# Mutating a nanobody against the Prp protease

The site posed a problem of mixed chemistry: greasy side chains lay beside acidic ones and exposed backbone, so a binder had to cover nonpolar surface without stranding polar groups. The target was the ribosomal processing cysteine protease Prp from a Candidatus Fermentithermobacillaceae bacterium. All structures and outcomes here came from computational prediction of the interface, and none was measured.

Target sequence: MVRARLLRKPAAVASGRAVLCGYVVEGHAGHGKHGSDIVCAAVSAISQTILFALQDILGESEVECRVEEGDMRVCIAPDKAAEEGPKALLKAFELGMRSIAHSYPQSVRIDDTGH

Starting nanobody: QVQLVESGGGLVQPGGSLRLSCAASGSTFRYNSRGWYRQAPGKQRELVAHIIGRSITVYADSVKGRFTISRDNAKNTVYLQMNSLKPEDTAVYYCNEAALAILFSGSPGAGGYQSWGQGTQVTVSS

Folding the sequences together gives this model.
């Protein structure tokens, strides 16, 4: 089971409303062979692409990340996450992961407990 | 096409160090995964380390704290610094370039990757 957790935090530029500012992806989609699991490939591609894009537009120092096998965390400051570019990228992550979770509910679960 | 050439393998005593190099020629892309895999006799090829994007590194649990992957983009070269070597590290080491690092599989490995080097032998023996 892969768990994708959406990180939402209050942003001053949004009058203290919670904004999507990062994500955590944990676990493993199955017991299958490396590279033969379409779910693992999709989760890997989405999570890495959004990380790279955030780093490119904000710079690496503005993007907090930890990447390990079965454990990825990506986070940016809430006020940065409210800017048009980062906001669109994080929404793309959310939509992509929700689409995978909808199609493969026994392999991927969304955890969105923020506002 | 990219061509990958490994160097730096050899015979070393337990506790010793080696530095492997992987020079790439041809077209590379900085967001491709570059990495090292190893294959011991009678075993499957396994991931040792990846470098992803500019500075993100991923290690197999068996080498964390002992091995360091790094790269020099100006030379198109990736390095594996191997310290505190153990007999269990004996293998042929292959460098690799792939369009995507596969994460969240539970058993990371070399399936489906685009380019491989010829391999360099590392032997750790007293």
């Amino acid at each position: 089971m892969v768990r994708a957790r959406l990180l939402r935090k209050p942003a001053a530029v949004a009058s203290g409303r919670a904004v999507l500012c990062g994500y955590v992806v944990e676990g493993h989609a199955g017991h299958g062979k490396h590279g033969s699991d379409i779910v693992c490939a999709a989760v890997s591609a989405i999570s890495q692409t959004i990380l790279f894009a955030l780093q490119d537009i904000l710079g690496e120092s503005e993007v907090e990340c930890r990447v390990e096998e079965g454990d990825m965390r990506v986070c940016i400051a809430p006020d940065k996450a409210a800017e048009e570019g980062p906001k669109a990228l994080l929404k793309a992550f959310e939509l992509g992961m929700r689409s995978i979770a909808h199609s493969y509910p026994q392999s991927v679960r969304i955890d969105d407990t923020g506002h | 096409q990219v061509q990958l050439v490994e160097s730096g393998g050899g015979l070393v005593q337990p506790g010793g160090s080696l530095r492997l190099s992987c020079a790439a020629s041809g077209s590379t892309f900085r967001y491709n995964s570059r990495g090292w895999y190893r294959q011991a006799p009678g075993k499957q090829r396994e991931l040792v380390a990846h470098i992803i994007g500019r500075s993100i590194t991923v290690y197999a649990d068996s080498v964390k704290g002992r091995f360091t992957i790094s790269r020099d983009n100006a030379k198109n070269t990736v390095y594996l610094q191997m310290n505190s070597l153990k007999p269990e590290d004996t293998a042929v080491y292959y460098c690799n370039e792939a369009a995507l690092a596969i994460l969240f599989s539970g058993s990371p490995g070399a399936g489906g990757y685009q380019s491989w080097g010829q391999g360099t032998q590392v032997t750790v023996s007293s």

Numbering ran sequentially along each chain, without an antibody scheme. At the start, the nanobody's CDR1 and CDR2 loops faced the target around Phe52, Asp56 and Val67, while CDR3 followed the helix bearing Ser44 and reached the loops containing Ala29 and Glu69. In each round a script mutated the incumbent, the best nanobody so far.

## Round 1: Tyr31Asp and Leu103Met

Tyr31Asp with Leu103Met likely disfavored complex formation. In CDR1, Tyr31 had leaned on target Phe52 and hydrogen-bonded to Asp56; aspartate did neither, and binder Arg30 lost its salt bridge to that same acid. Met103 in CDR3 added contacts with target Val67, Glu68 and Gly70, apparently without compensating.

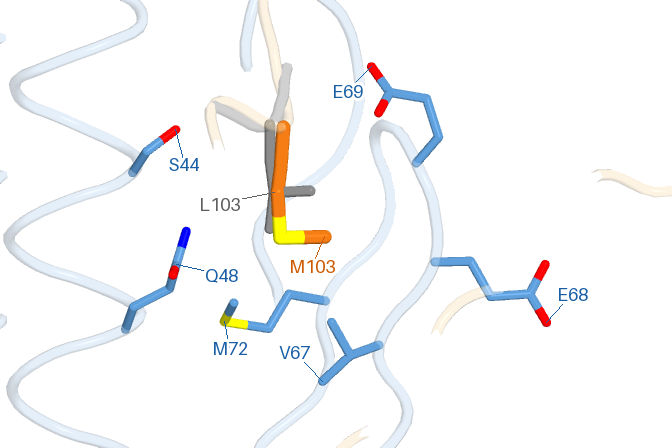
Leu103Met near target Ser44, Val67 and Glu68, with the old side chain gray, the new one orange and target residues blue. These views use one predicted model apiece and draw its polar contacts as dashes; some don't hold up in repeat predictions, and the text doesn't count them.

## Round 2: Ser105His and Gly106Tyr

The predicted call on Ser105His with Gly106Tyr was worse. Both CDR3 positions gave up backbone hydrogen bonds to target Glu69, as did binder Phe104. Histidine found target Asp37 and Cys40, but tyrosine only grazed His31. The bulkier pair may have displaced the loop.

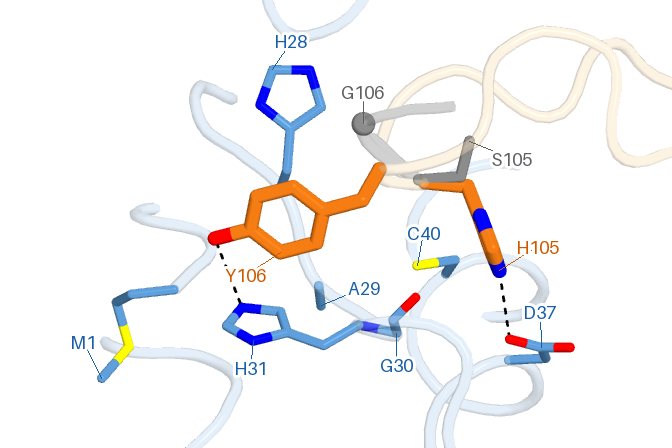
Ser105His and Gly106Tyr near target His31, Asp37 and Cys40.

## Round 3: Tyr31Phe and Ile56Tyr

I read Tyr31Phe with Ile56Tyr as a predicted loss for binding. Phe31 still met target Phe52 but lacked the hydroxyl that had bonded to Asp56. Tyr56 in CDR2 kept isoleucine's nonpolar contacts and added a hydrogen bond to target Gln55. Binder Phe104 lost its bond to target Glu69, leaving no single culprit.

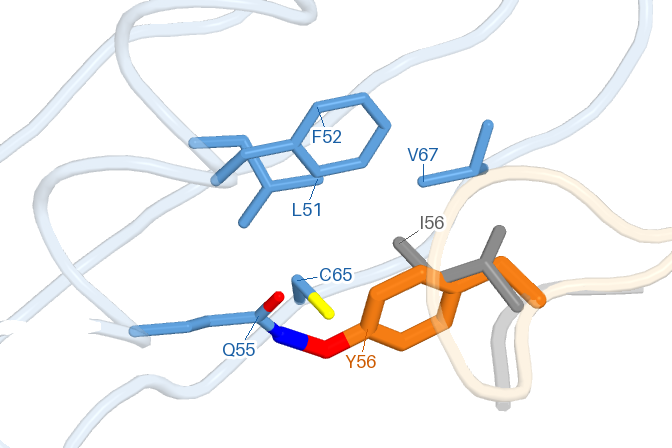
Ile56Tyr beside target Leu51, Gln55, Cys65 and Val67.

## Round 4: Ala101Arg and Ser105Thr

Ala101Arg with Ser105Thr probably worked against the complex. Arg101 in CDR3 kept the backbone bond to target Gln48 but found no partner for its charge. Thr105 added contact with target Cys40 and another bond to Glu69, while binder Val58 left target Val67. The contacts did not clearly explain the decline.

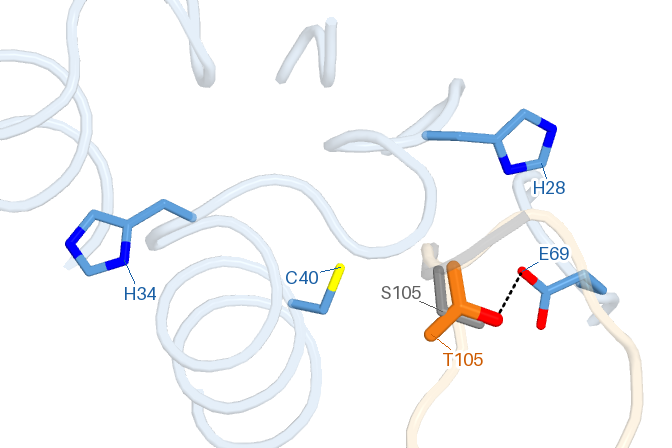
Ser105Thr near target Cys40 and Glu69.

## Round 5: Leu100Phe and Tyr113Phe

For Leu100Phe with Tyr113Phe, the computed call was no difference. Phe100 in CDR3 stayed against Ala45 and Gln48 on the target helix but left Ser44, and position 113 had no lasting contact in either form. The loop traded two bonds to target Glu69 for one to Gly70.

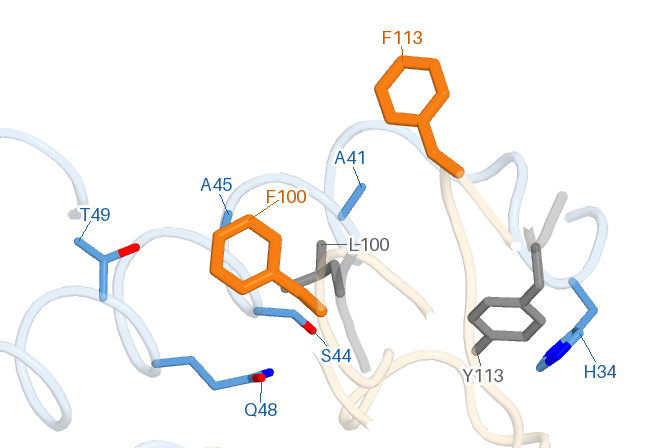
Leu100Phe and Tyr113Phe, with target Ser44, Ala45 and Gln48.

## Round 6: Gly53Leu and Ile56Thr

To my eye, Gly53Leu with Ile56Thr was a modelled setback for binding. Leucine settled against target Phe52, which glycine had only brushed, but the smaller threonine released Leu51 and Cys65, retaining Val67. Binder Arg54 lost its salt bridge to target Asp56, perhaps because replacing the neighboring glycine constrained CDR2.

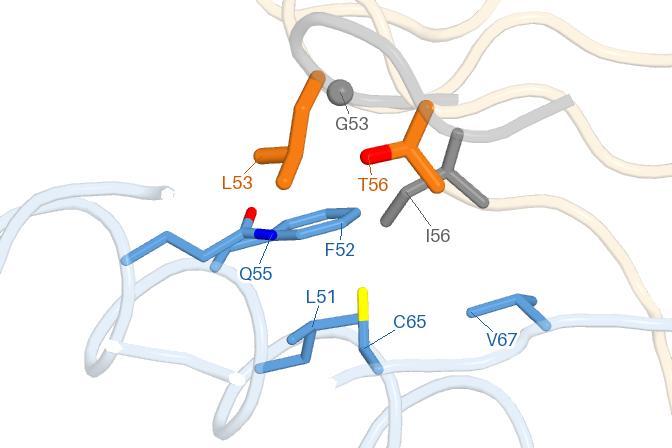
Gly53Leu and Ile56Thr near target Leu51, Phe52 and Val67.

## Round 7: Gly106Ser and Ser107Leu

Gly106Ser with Ser107Leu was predicted to hinder complex formation. Ser106 reached target His28, while Leu107 in CDR3 merely skimmed Asp37. Binder residues 104 to 106 all lost their backbone bonds to target Glu69, plausibly too high a price for so little new contact.

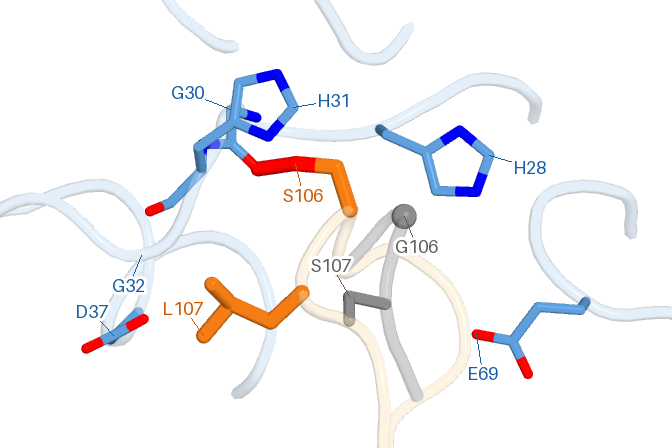
Gly106Ser and Ser107Leu near target His28, Asp37 and Glu69.

## Round 8: Phe104Met and Ser107Ile

Phe104Met with Ser107Ile drew a predicted verdict of worse. The CDR3 phenylalanine had nestled among target Val25, Gly27, Val43 and Gly70. Methionine gained Cys40 but lost Gly27 and Val43, suggesting that a flexible chain filled this pocket less well. Ile107 found no partner, and the loop's bonds to target Glu69 disappeared.

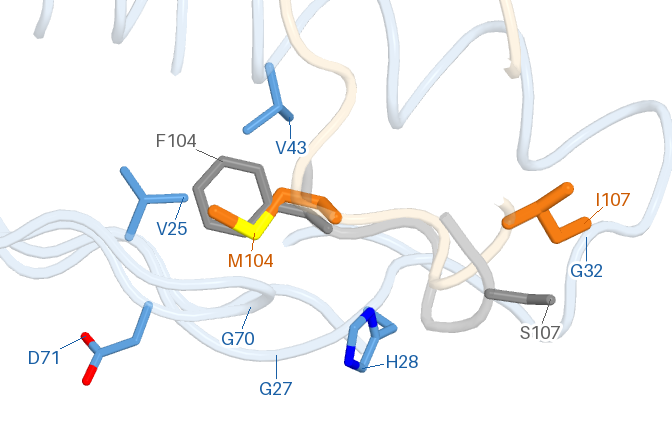
Phe104Met and Ser107Ile, with target Val25, Gly27, Val43 and Gly70.

## Round 9: Leu100Phe and Ala101Leu

As I saw it, Leu100Phe with Ala101Leu was a predicted gain for binding. Phe100 lay across target Ala41, Ser44 and Ala45, small residues that could accommodate a flat ring. Leu101 preserved the backbone bond to target Gln48, which binder Ile52 now also touched. Since Leu100Phe had brought no net gain in round 5, its partner may have mattered. Both mutations entered the incumbent.

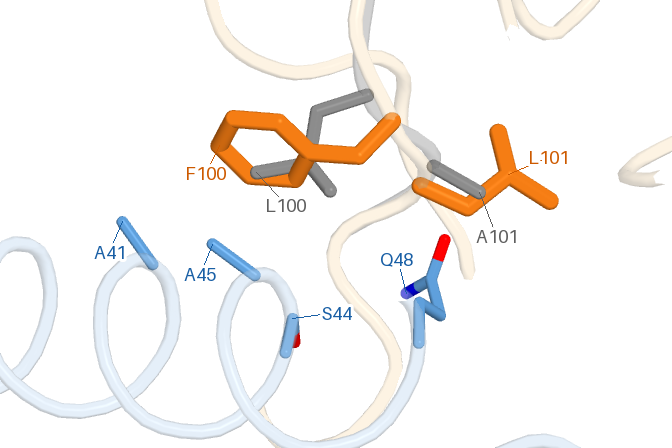
Leu100Phe and Ala101Leu along target Ala41, Ser44, Ala45 and Gln48.

## Round 10: Ile56Thr and Gly106Asp

Ile56Thr with Gly106Asp likely favored complex formation. Thr56 exchanged contacts with target Leu51 and Cys65 for a hydrogen bond to Gln55. Asp106 left target Glu69 for His28 and His31, bonding to the latter's backbone; histidines plausibly suited a carboxylate better than another acid would. Ile56Thr had also appeared in a losing pair, so its own contribution was uncertain. Both were carried forward.

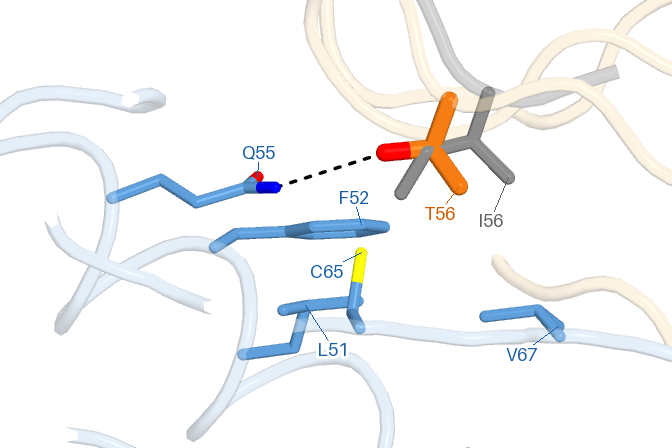
Ile56Thr beside target Leu51, Gln55, Cys65 and Val67.

## Round 11: Ile52Leu and Ile102Phe

The modelled call on Ile52Leu with Ile102Phe was worse than the new incumbent. Ile52 in CDR2 had spanned target Gln48, Phe52 and Val67, whereas leucine reached only Phe52. Phe102 in CDR3 touched just target Ala41, as isoleucine had, and binder Leu103 lost its backbone bond to target Ser44.

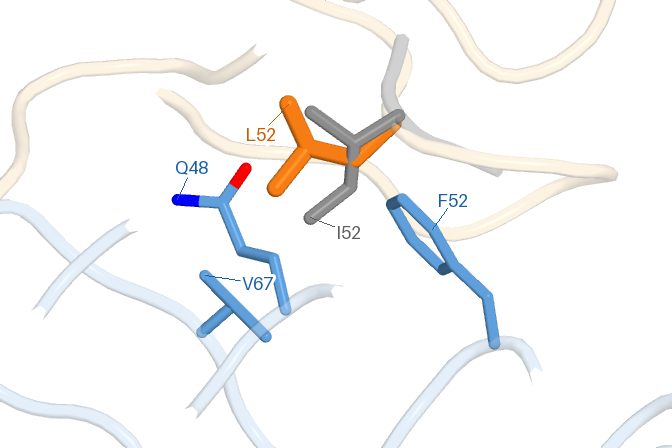
Ile52Leu among target Gln48, Phe52 and Val67.

## Round 12: Ile52Leu and Ser107Gly

I took Ile52Leu with Ser107Gly as a computed loss for binding. Leucine again missed target Gln48 and Val67, suggesting that isoleucine's branch near the backbone fitted better. Position 107 remained unengaged, but glycine may have loosened the loop, since binder Asp106 lost its bond to target His31.

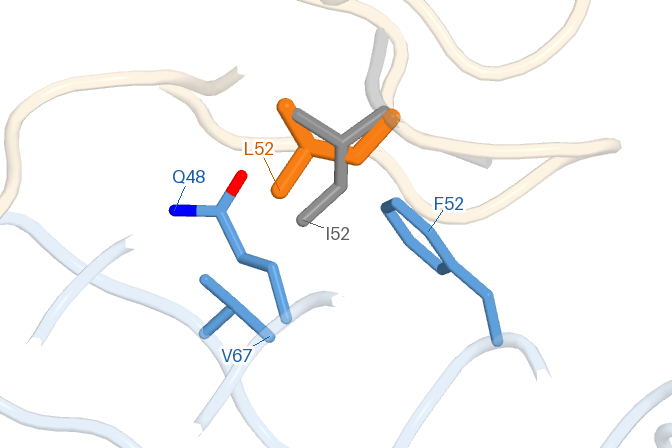
Ile52Leu with target Gln48, Phe52 and Val67.

## Round 13: Arg54Tyr and Phe104Trp

Arg54Tyr with Phe104Trp was expected to disfavor the complex. Tyrosine stayed against target Glu60 but could not replace arginine's salt bridge to Asp56. Tryptophan kept the pocket contacts and added target Val2, Gly27 and Met72. Either the lost charge outweighed these additions or the larger ring crowded the pocket.

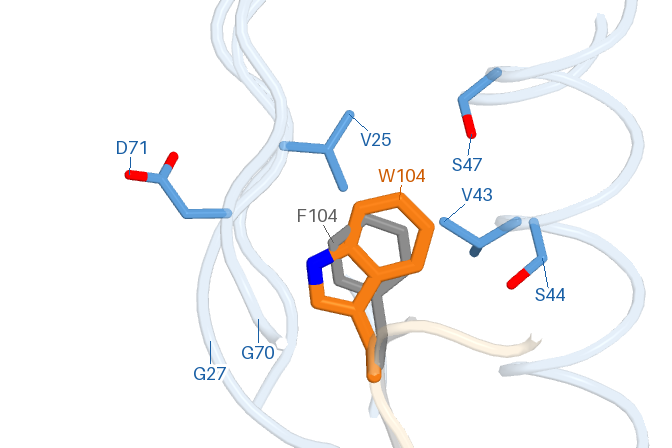
Phe104Trp among target Val25, Gly27, Val43 and Gly70.

## Round 14: Phe100Leu and Ser105Ile

Phe100Leu with Ser105Ile came out worse in the prediction. In the incumbent, Phe100 had covered target Ala45, Gln48, Thr49 and Phe52; leucine gained Ser44 but fell short of the last two. Ile105 retained target Cys40 and brought a nonpolar group against charged Asp37, probably a poor match.

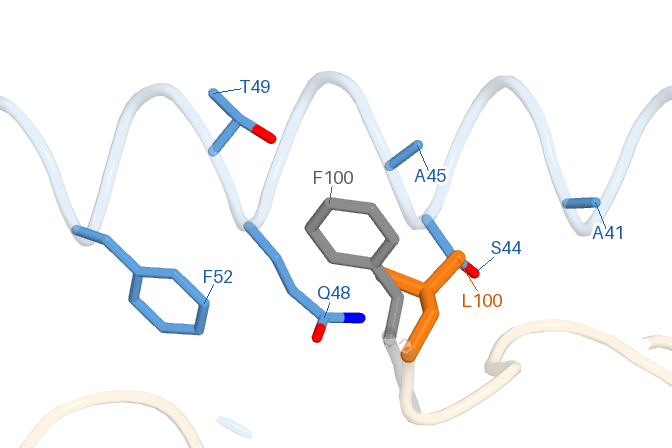
Phe100Leu along target Ala45, Gln48, Thr49 and Phe52.

## Round 15: Phe100Leu and Ser107Gly

In my reading, Phe100Leu with Ser107Gly was a predicted cost to binding. Leucine again surrendered target Thr49 and Phe52. Gly107 made no lasting contact and, as in round 12, binder Asp106 lost its bond to target His31, so either mutation could have contributed.

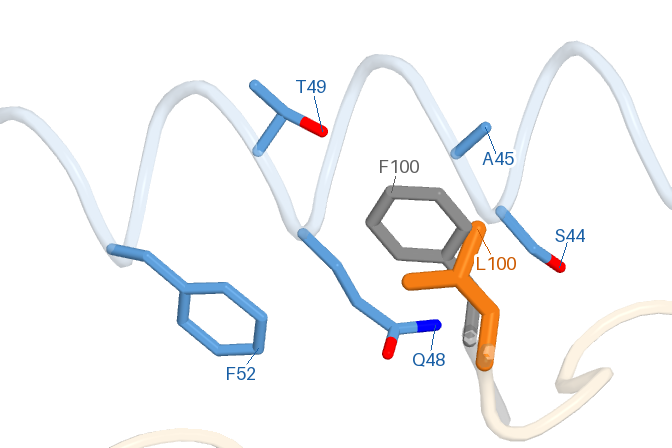
Phe100Leu near target Gln48, Thr49 and Phe52.

## Round 16: Tyr31Asp and Ser107Thr

Tyr31Asp with Ser107Thr likely left complex formation about unchanged. Asp31 shed tyrosine's contacts with target Phe52 and Asp56, Thr107 engaged nothing steadily, and binder Asp106 picked up target Gly30. Why so little changed was unclear, but Tyr31 looked dispensable in this background. The incumbent stayed.

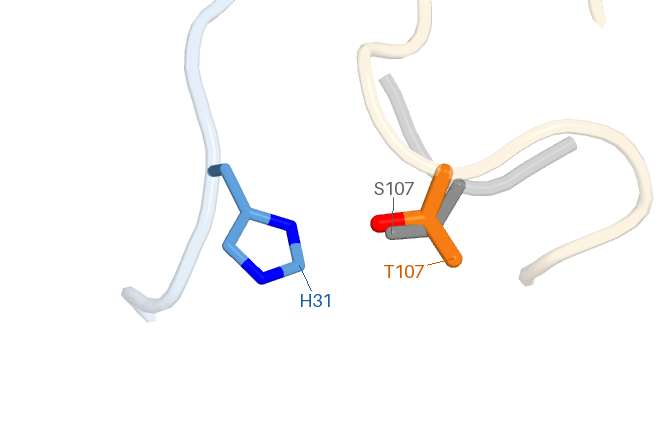
Ser107Thr near target His31.

## Round 17: Val58Thr and Phe100Leu

The predicted call on Val58Thr with Phe100Leu was far worse. Thr58 in CDR2 swapped valine's close fit against target Val67 and Glu68 for a hydrogen bond to the Val67 backbone. Leu100 again missed target Thr49 and Phe52, and binder Ile52 left target Gln48. The drop exceeded those of the other Phe100Leu pairs, hinting that position 58 preferred a nonpolar side chain.

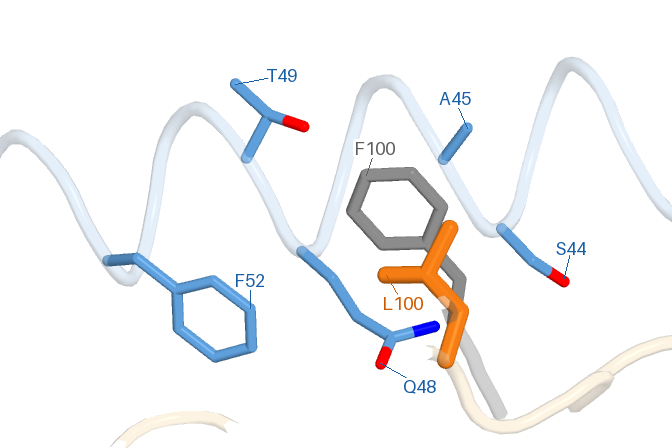
Phe100Leu beside target Ala45, Gln48, Thr49 and Phe52.

## Round 18: Ser55His and Asp106Asn

I counted Ser55His with Asp106Asn as a predicted non-event for binding. His55 in CDR2 kept serine's hydrogen bond to target Glu60 and lay closer against it. Asn106 lost the bond to target His31 and only skimmed that loop. The effects may have cancelled, or both may have been small.

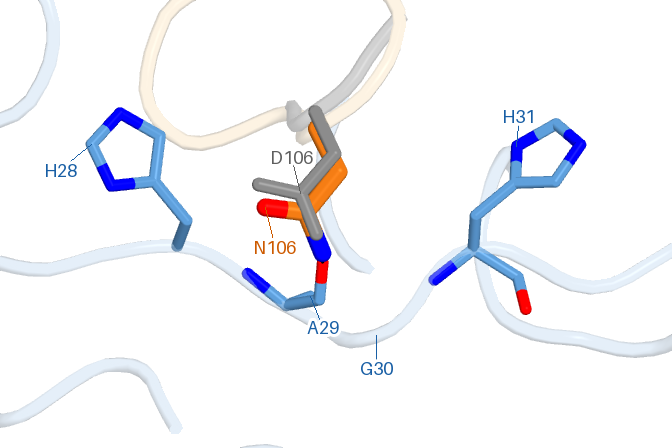
Asp106Asn near target His28, Ala29, Gly30 and His31.

## The overall best design

The round 10 incumbent, carrying Ile56Thr, Leu100Phe, Ala101Leu and Gly106Asp, was predicted to be far better than the start, with moderate confidence in its interface.

Final nanobody: QVQLVESGGGLVQPGGSLRLSCAASGSTFRYNSRGWYRQAPGKQRELVAHIIGRSTTVYADSVKGRFTISRDNAKNTVYLQMNSLKPEDTAVYYCNEAAFLILFSDSPGAGGYQSWGQGTQVTVSS

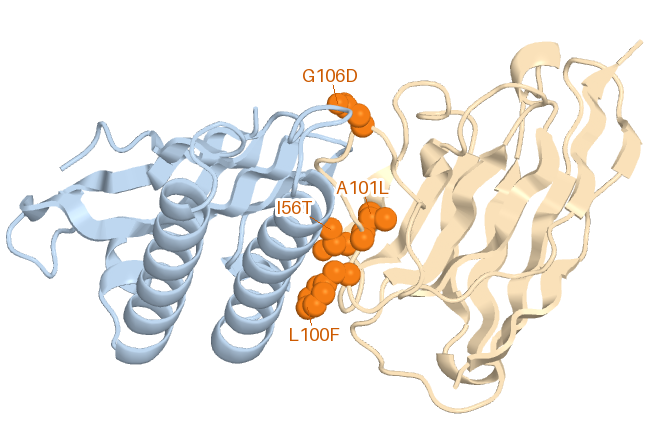
The whole final complex, with the target pale blue, the binder pale orange and side chains differing from the start as orange spheres.

## What this target wanted

The predictions favored shaped nonpolar contacts: binder Phe100 along the target helix from Ala45 to Phe52, Phe104 in the pocket by target Val25 and Val43, and binder Ile52 and Val58 against target Val67. Binder residues 101, 103 and 104 supplied backbone hydrogen bonds.

Around this core, the favored design placed binder Arg54 against target Asp56, Thr56 within bonding reach of target Gln55, and Asp106 beside target His28 and His31. Positions 31, 55 and 106 showed some latitude.

The predictions discouraged leucine at 52, a return to leucine at 100, threonine at 58, bulk at 105 and glycine at 107. Because mutations always came in pairs, each of these preferences remained an inference.